# Side-chain changes in a nanobody against a VapC family toxin

The target is a type II toxin-antitoxin system VapC family toxin from Bacteroidota.

Target sequence: MSGNKLLVDTNILIYFLKGESTVVEFLKDKEIFISFITELELLVFPTNNISEETLIKSLIANCRIIQYNEEIKKLTIEIRRNTKVKLPDSIVAATSIFLSIPLVSADKGFSRLKLGNTLIMDLG

Starting nanobody, numbered sequentially along the chain: DVQLQASGGGSVQAGGSLRLSCVASQNILKDYVVGWYRQVPGSQRERVALILYGLIFYAGSVEGRFTISRDNAKNSIYLQMNNLKPEDSAVYYCRAFSGGDYWGQGTQVTVSS

A model of the two together, with the target as the first chain:
Amino acid sequence: MSGNKLLVDTNILIYFLKGESTVVEFLKDKEIFISFITELELLVFPTNNISEETLIKSLIANCRIIQYNEEIKKLTIEIRRNTKVKLPDSIVAATSIFLSIPLVSADKGFSRLKLGNTLIMDLG
Amino acid sequence: DVQLQASGGGSVQAGGSLRLSCVASQNILKDYVVGWYRQVPGSQRERVALILYGLIFYAGSVEGRFTISRDNAKNSIYLQMNNLKPEDSAVYYCRAFSGGDYWGQGTQVTVSS
Repeated sequence: MSGNKLLVDTNILIYFLKGESTVVEFLKDKEIFISFITELELLVFPTNNISEETLIKSLIANCRIIQYNEEIKKLTIEIRRNTKVKLPDSIVAATSIFLSIPLVSADKGFSRLKLGNTLIMDLG
Repeated sequence: DVQLQASGGGSVQAGGSLRLSCVASQNILKDYVVGWYRQVPGSQRERVALILYGLIFYAGSVEGRFTISRDNAKNSIYLQMNNLKPEDSAVYYCRAFSGGDYWGQGTQVTVSS
């Protein structure tokens, strides 16, 4: 059982960077995986200064980035064809299934989908 | 809470067949990622087969010999194992990986030469 391994979406990592205590404590001492989509979303996230850019790059460097591969491709296609989930989120869900580890998200849409093992954080 | 009960293991000669069954305690199969895993002592569990909607994957080592299926009316998942080889000997576990991470208790498969 992979109790210390988590796939994390972009919004959770933004909460982490802002110091949201629930997220910071939850991710502490975990092995954090992200999709290549999440990496891209973080790198294009608007920042106001070099310190914020440095924090984002440092955060990415401490994550394990999962690239697109043939299994993730097939999973993504099947999810997209059988649900209303948009393509980027389908890739994230497919990556969680491929790794067989929980996806941590603040988006209740992932929970209602009931695909994979999604841990929903109520941050608001 | 979802409970999974695996059965159907046993001892067979190489070239033989077995059919494993896994019954879920509630109706979980329609939108669930379900599959079979196996574990040889001293090793990590490896994925043997997976179903998600109409998509089925097999590990390369079992492709063409094993067939995963499900019966939603019986809340059951099956693994038909044909042309068994000694290297298929392991404890086989069913898993449901949706809305949580649920494992069956395992069923031993032993294939002798």

All structures and outcomes here come from computational prediction, and none was measured.

## 1. F97M

With F97M in place, predicted binding is about the same as for the starting design. In the binder's CDR3, F97 lies against target I97, S100, I101, G116 and N117, while methionine keeps only G116. Binder G99 gains a backbone hydrogen bond with target T118, so either that compensates or the ring contributes little. The change is not kept.

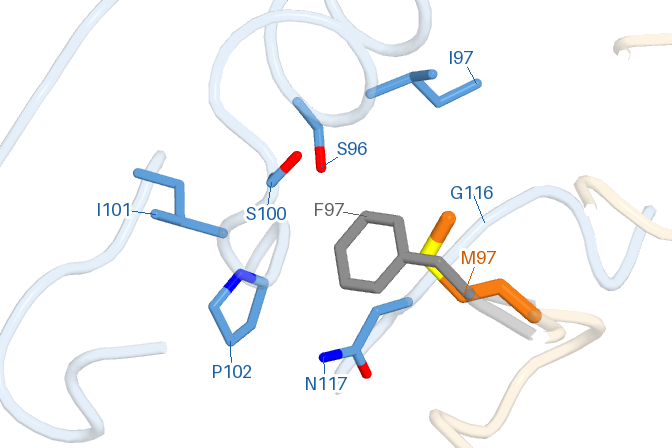
F97M near target I97, S100 and G116, with the old side chain gray, the new one orange and target residues blue. Here and below, any dashes link polar atoms that lie close in one sampled model; the text goes by what most predictions agree on, which may be fewer bonds.

## 2. Y53E/L55W/D101S

After Y53E/L55W/D101S, the binder is predicted to bind more loosely. Beforehand, CDR2 residue Y53 rests against target E78, N82 and L115, and its neighbor L55 against target K74, L75 and E78. Binder D101 only grazes target N117.

The mutant cannot be placed reliably, so its contacts are unknown. A new acid near target E78 or a bulky tryptophan against the helix could be responsible, but these effects cannot be separated.

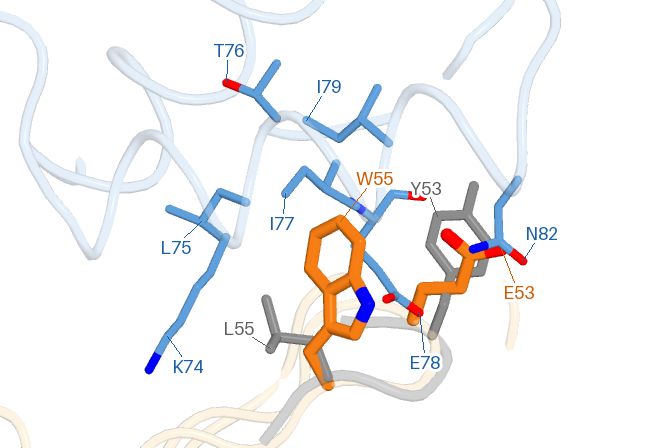
L55W and Y53E laid onto the earlier pose, near target K74, L75, E78 and N82.

## 3. L52I

For L52I, the predicted call is reduced binding. CDR2 residue L52 contacts target I79, and the mutant has no dependable pose. Isoleucine is the same size as leucine but branches closer to the backbone, which suggests that shape matters here as well as hydrophobicity.

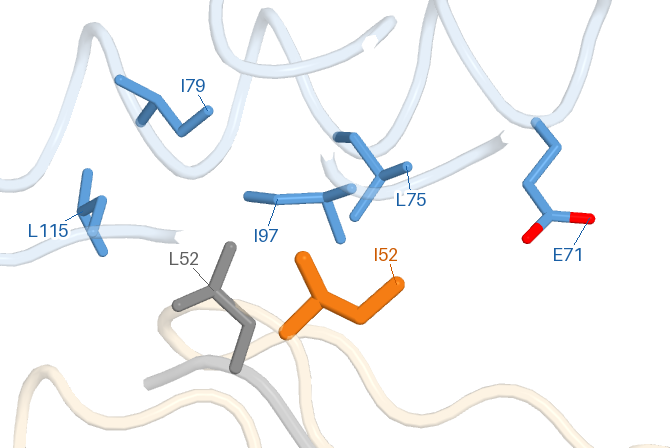
L52I laid onto the earlier pose, near target L75, I79 and I97.

## 4. Y53H/S98Y/G99K

The Y53H/S98Y/G99K changes seem to hurt predicted binding. They shrink the ring beside target E78 and N82 and add bulk to CDR3, where S98 skims target K114 through G116 and binder G99 makes a backbone hydrogen bond with target G116. Crowding that close approach is a plausible cost, but the mutant's placement is uncertain and no single change can be blamed.

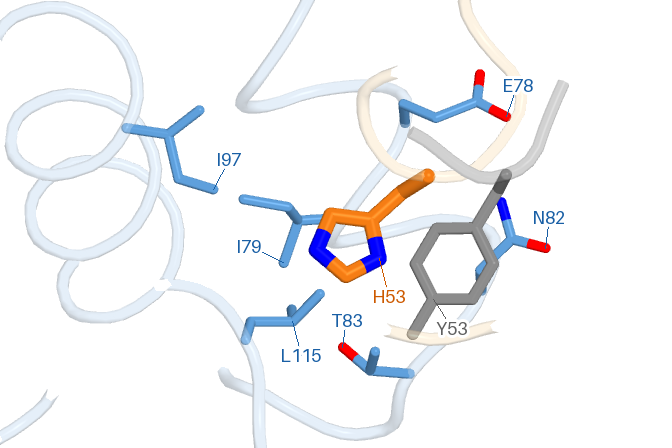
Y53H laid onto the earlier pose, near target E78, N82 and L115.

## 5. G100S

Due to G100S, the modelled interaction is undermined. CDR3 residue G100 only brushes target G116 and N117, and the mutant has no trustworthy pose, so contacts do not explain this. The loop may need a backbone conformation that glycine adopts more easily.

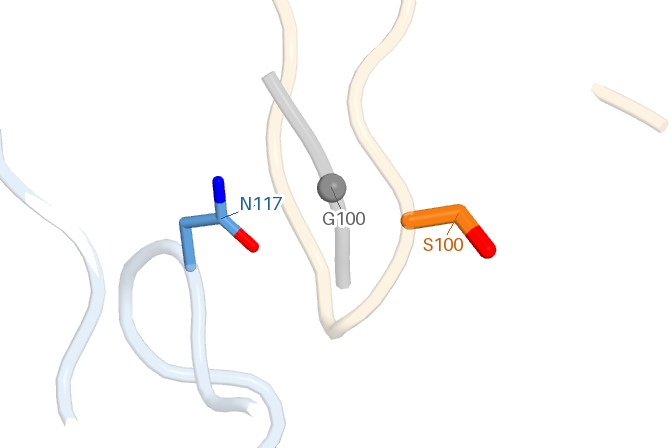
G100S beside target N117.

## 6. L50A/Y53F/F97Y

With L50A/Y53F/F97Y in place, predicted binding is weaker than for the starting design. Binder L50, lightly touching target L75 and I97, is cut short. The ring at binder position 53 loses its hydroxyl, while the one at 97 gains one. With no reliable pose, the cost cannot be assigned among them.

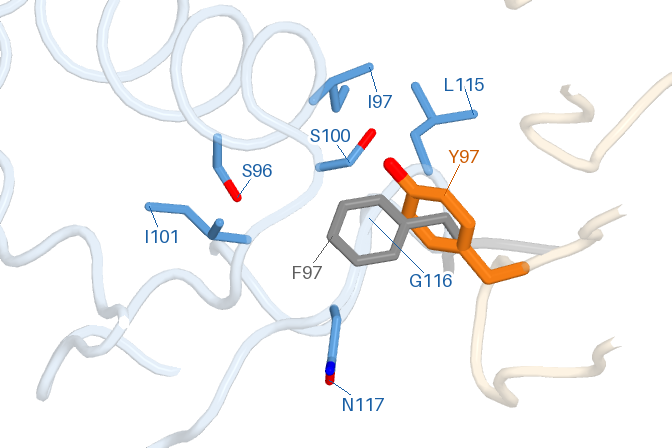
F97Y near target I97, S100, I101 and G116.

## 7. S98K

After S98K, the binder is expected to hold on more loosely. Its small serine sits at the edge of target K114, L115 and G116, and the mutant cannot be positioned with confidence. Repulsion from target K114 is one possible cause, and the length of lysine is another.

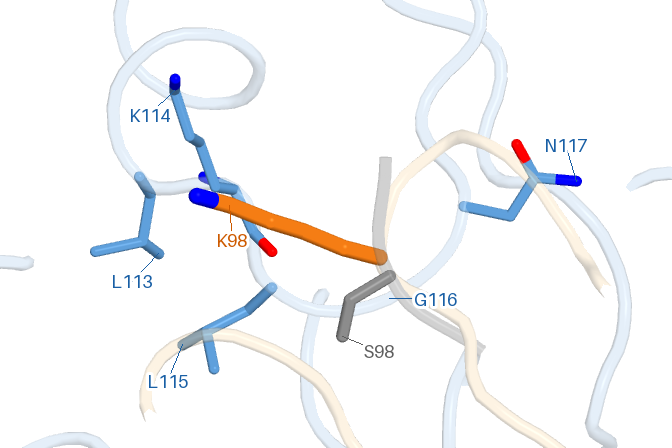
S98K laid onto the earlier pose, near target K114, L115 and G116.

## 8. S98E

For S98E, the prediction is reduced binding, again with no clear placement. Glutamate could in principle pair with target K114, yet both charges lose to serine. That points toward a problem with size or loop shape. The starting design remains the best design so far.

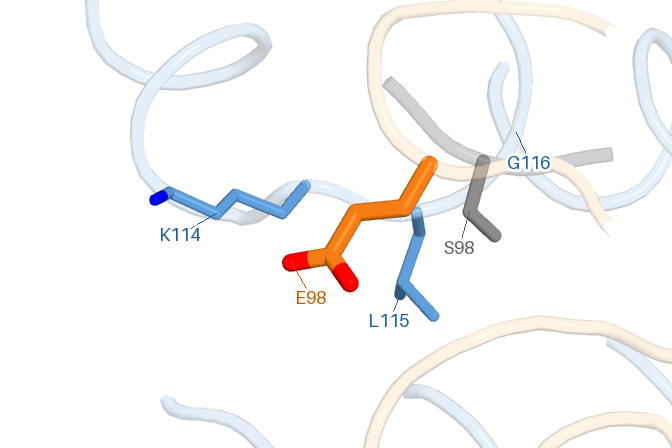
S98E laid onto the earlier pose, near target K114, L115 and G116.

## 9. D31E/F57L/F97Q

The D31E/F57L/F97Q changes seem to help predicted binding, and all are carried forward. E31 in CDR1 stays peripheral, skimming target L113 as well as K114 and L115. L57 in CDR2 keeps the phenylalanine's contacts with target E71, K74 and L75. Binder Q97, like methionine earlier, retains only target G116.

Elsewhere, framework R47 gains a hydrogen bond to the backbone of target F98, and binder Y53 trades target L115 for T83. Neither replaced ring appears essential, though the gain belongs to the set as a whole.

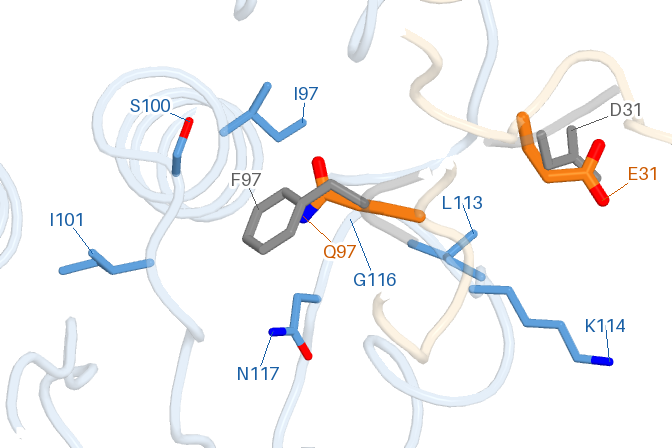
F97Q and D31E with target I97, L113, K114 and G116.

## 10. L52F

Due to L52F, the predicted interaction is reinforced, and this becomes the best design so far. Leucine at this stage touches target I79 and L115, whereas phenylalanine reaches E78, I79 and I97. A broad, flat ring probably fills this largely hydrophobic patch better than leucine or isoleucine.

Binder R47 and G99 gain hydrogen bonds to the target backbone at I97 and T118, respectively. The improvement comes despite binder Y53 leaving target T83, and binder L55 and R95 losing their hydrogen bonds to target E78 and S100.

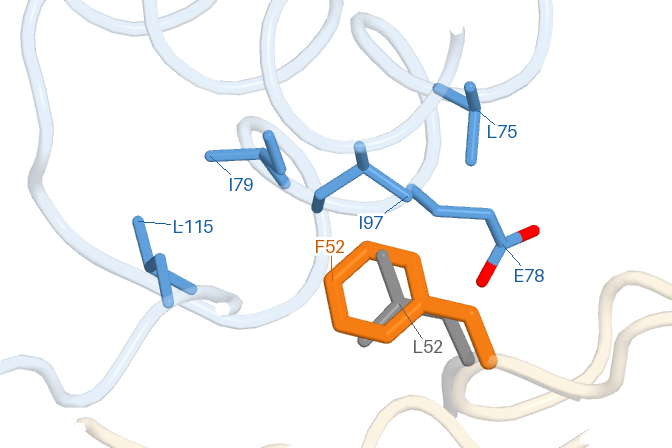
L52F among target L75, E78, I79, I97 and L115.

## 11. S98E

With S98E in this newer background, predicted binding is weaker than for the best design so far. Binder S98 now hydrogen bonds to the backbone of target K114. Glutamate loses that bond and merely leans on K114, with no salt bridge. A nearby opposite charge does not guarantee a useful pair.

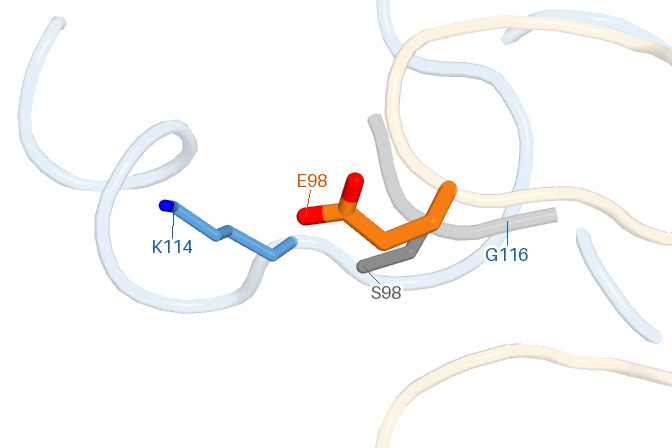
S98E beside target K114 and G116.

## 12. L50Y

After L50Y, the binder is predicted to bind tighter, and the change is kept. Leucine at this CDR2 position hardly reaches target L75 and I97. Tyrosine lies against target E71 and L75 and hydrogen bonds to E71, so it probably suits a helix face offering both a hydrophobic side chain and a carboxylate. Binder D101 also gains a hydrogen bond to target N117, while binder L57 loses target L75.

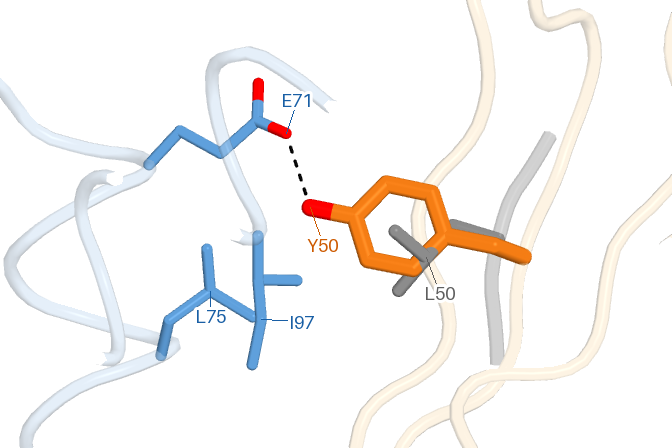
L50Y near target E71, L75 and I97.

## 13. L55K

For L55K, the predicted call is greatly reduced binding. Binder L55 nestles against K74, L75 and E78 on the target helix, and the mutant has no convincing pose. Although lysine might have paired with target E78, it likely covers L75 poorly and brings a like charge toward K74.

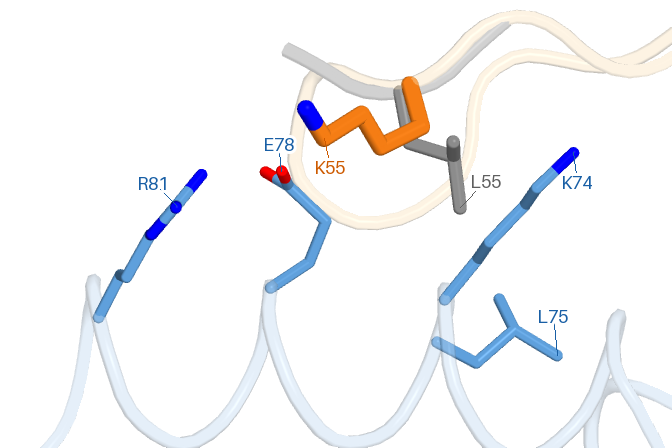
L55K laid onto the earlier pose, near target K74, L75 and E78.

## 14. V33I

The V33I change seems to hurt in the prediction. Both side chains at this CDR1 position contact target I97, but binder G99 loses its backbone hydrogen bonds with target K114 and T118, and binder D101 loses its bond to target N117. One extra carbon may be enough to nudge CDR3 out of position.

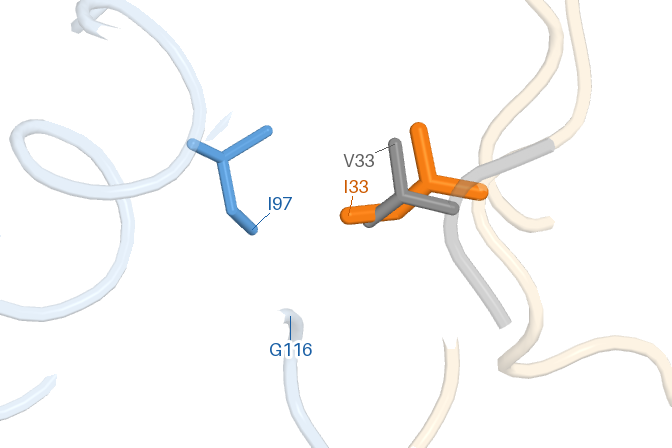
V33I beside target I97 and G116.

## 15. V33Y/L57Y/G100H

Due to V33Y/L57Y/G100H, the modelled interaction is badly undermined. Binder Y33 still meets target I97, binder Y57 has only a glancing contact with target E71 where leucine sat against it, and binder H100 stays marginal. The hydrogen bonds from binder S98 and D101 to target K114 and N117 disappear. Positions 33 and 100 each fared worse when enlarged alone, so added bulk is a reasonable suspect, though each change's share is unknown.

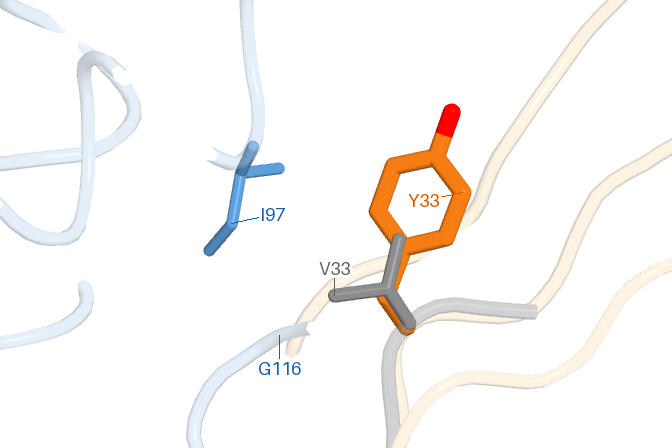
V33Y beside target I97 and G116.

## 16. Y53G

With Y53G in place, predicted binding is far weaker than for the best design so far. Tyrosine rests on target N82, while glycine only grazes target E78. Over in CDR3, G99 loses its hydrogen bonds with target K114 and T118, and D101 its bond to target N117. Removing the ring and loosening CDR2 may alter how the whole binder sits.

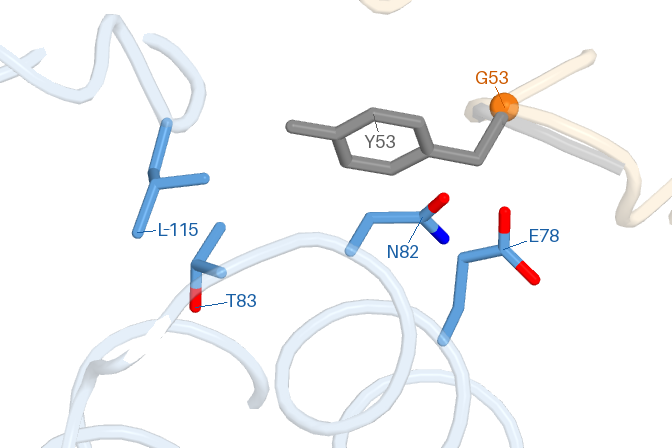
Y53G near target E78, N82, T83 and L115.

## 17. S98A

After S98A, the binder is expected to bind as before, and serine stays. Alanine gives up the hydrogen bond to the backbone of target K114, and the bond from binder D101 to target N117 also goes. Neither therefore looks essential, which suggests that lysine and glutamate suffered here from their bulk or charge more than from the missing hydroxyl.

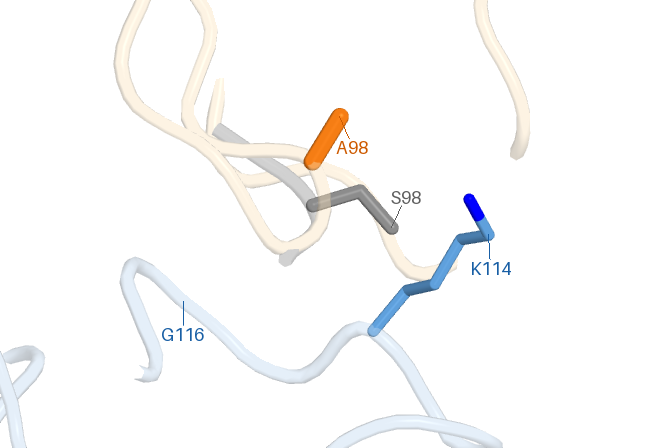
S98A beside target K114 and G116.

## 18. G54D

For G54D, the predicted call is enhanced binding, and the change is carried forward. This CDR2 residue keeps its backbone hydrogen bond to target E78 but now puts a negative charge close to that glutamate, which would normally be unfavorable. The contacts do not explain the gain. One possibility is that aspartate, common in tight turns, steadies the loop.

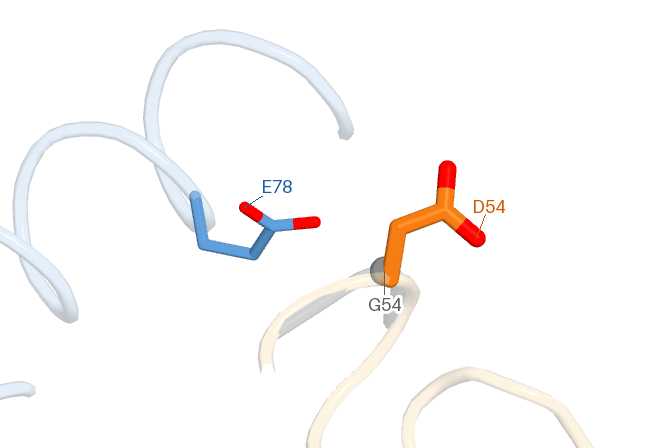
G54D beside target E78.

## 19. V33H

The V33H change seems to hurt predicted binding a great deal. Histidine leaves target I97, touches target L115 and hydrogen bonds to the backbone of target L113. Binder E31 gains a salt bridge with target K114, and binder Y50 reaches target I97.

However, binder R47 loses its hydrogen bonds to target F98 and S100, and binder Y50 loses its bond to target E71. The new contacts apparently cannot make up for those they displace.

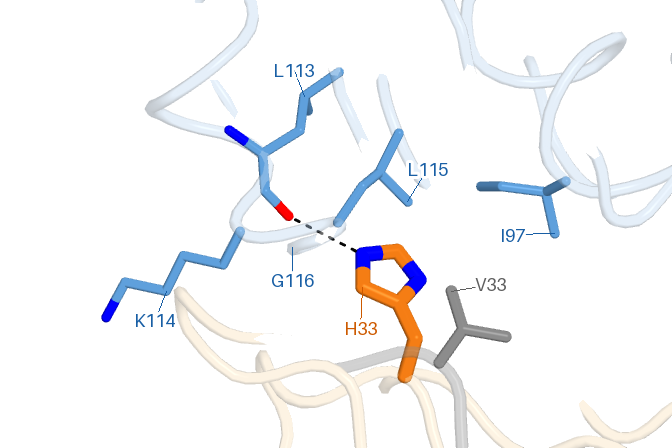
V33H near target I97, L113, K114 and L115.

## What the predictions favor

The best design overall is mutant 18, which carries D31E/L50Y/L52F/G54D/F57L/F97Q. It is predicted to bind far better than the start, with a confidently modelled interface.

Final sequence: DVQLQASGGGSVQAGGSLRLSCVASQNILKEYVVGWYRQVPGSQRERVAYIFYDLILYAGSVEGRFTISRDNAKNSIYLQMNNLKPEDSAVYYCRAQSGGDYWGQGTQVTVSS

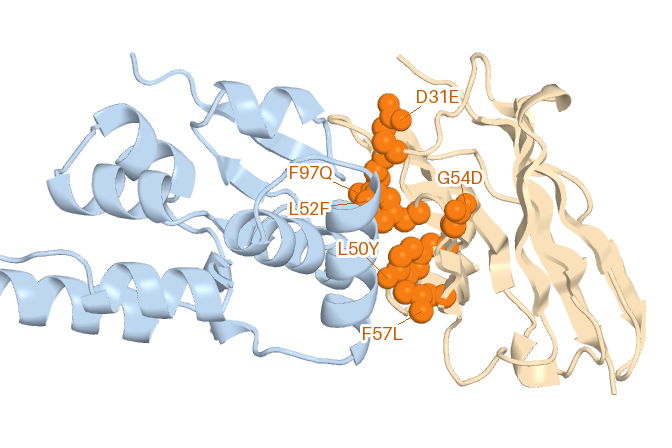
The final complex, with the target pale blue, the binder pale orange and side chains that differ from the start as orange spheres.

The predictions favor a CDR2 that covers the target's helical surface from E71 to N82 with aromatic and hydrophobic side chains. On the binder, that means tyrosine at 50 for target E71 and L75, phenylalanine at 52 for the patch around target I79 and I97, tyrosine at 53 for target N82, and leucine at 55 for target K74, L75 and E78. Aspartate is favored at binder position 54 for unclear reasons, while positions 57 and 97 can do without rings.

The other main contacts are binder V33 against target I97, framework Y37 and R47 hydrogen bonding to target S100, and a salt bridge from R47 to target E71. CDR3 uses the backbone of G99 to pair with target K114, G116 and T118, and does best with small residues at 98 through 100.

The predictions argue against enlarging binder V33, putting isoleucine at 52, stripping the side chain from 53, placing lysine at 55, adding long charged side chains at 98 or replacing G100.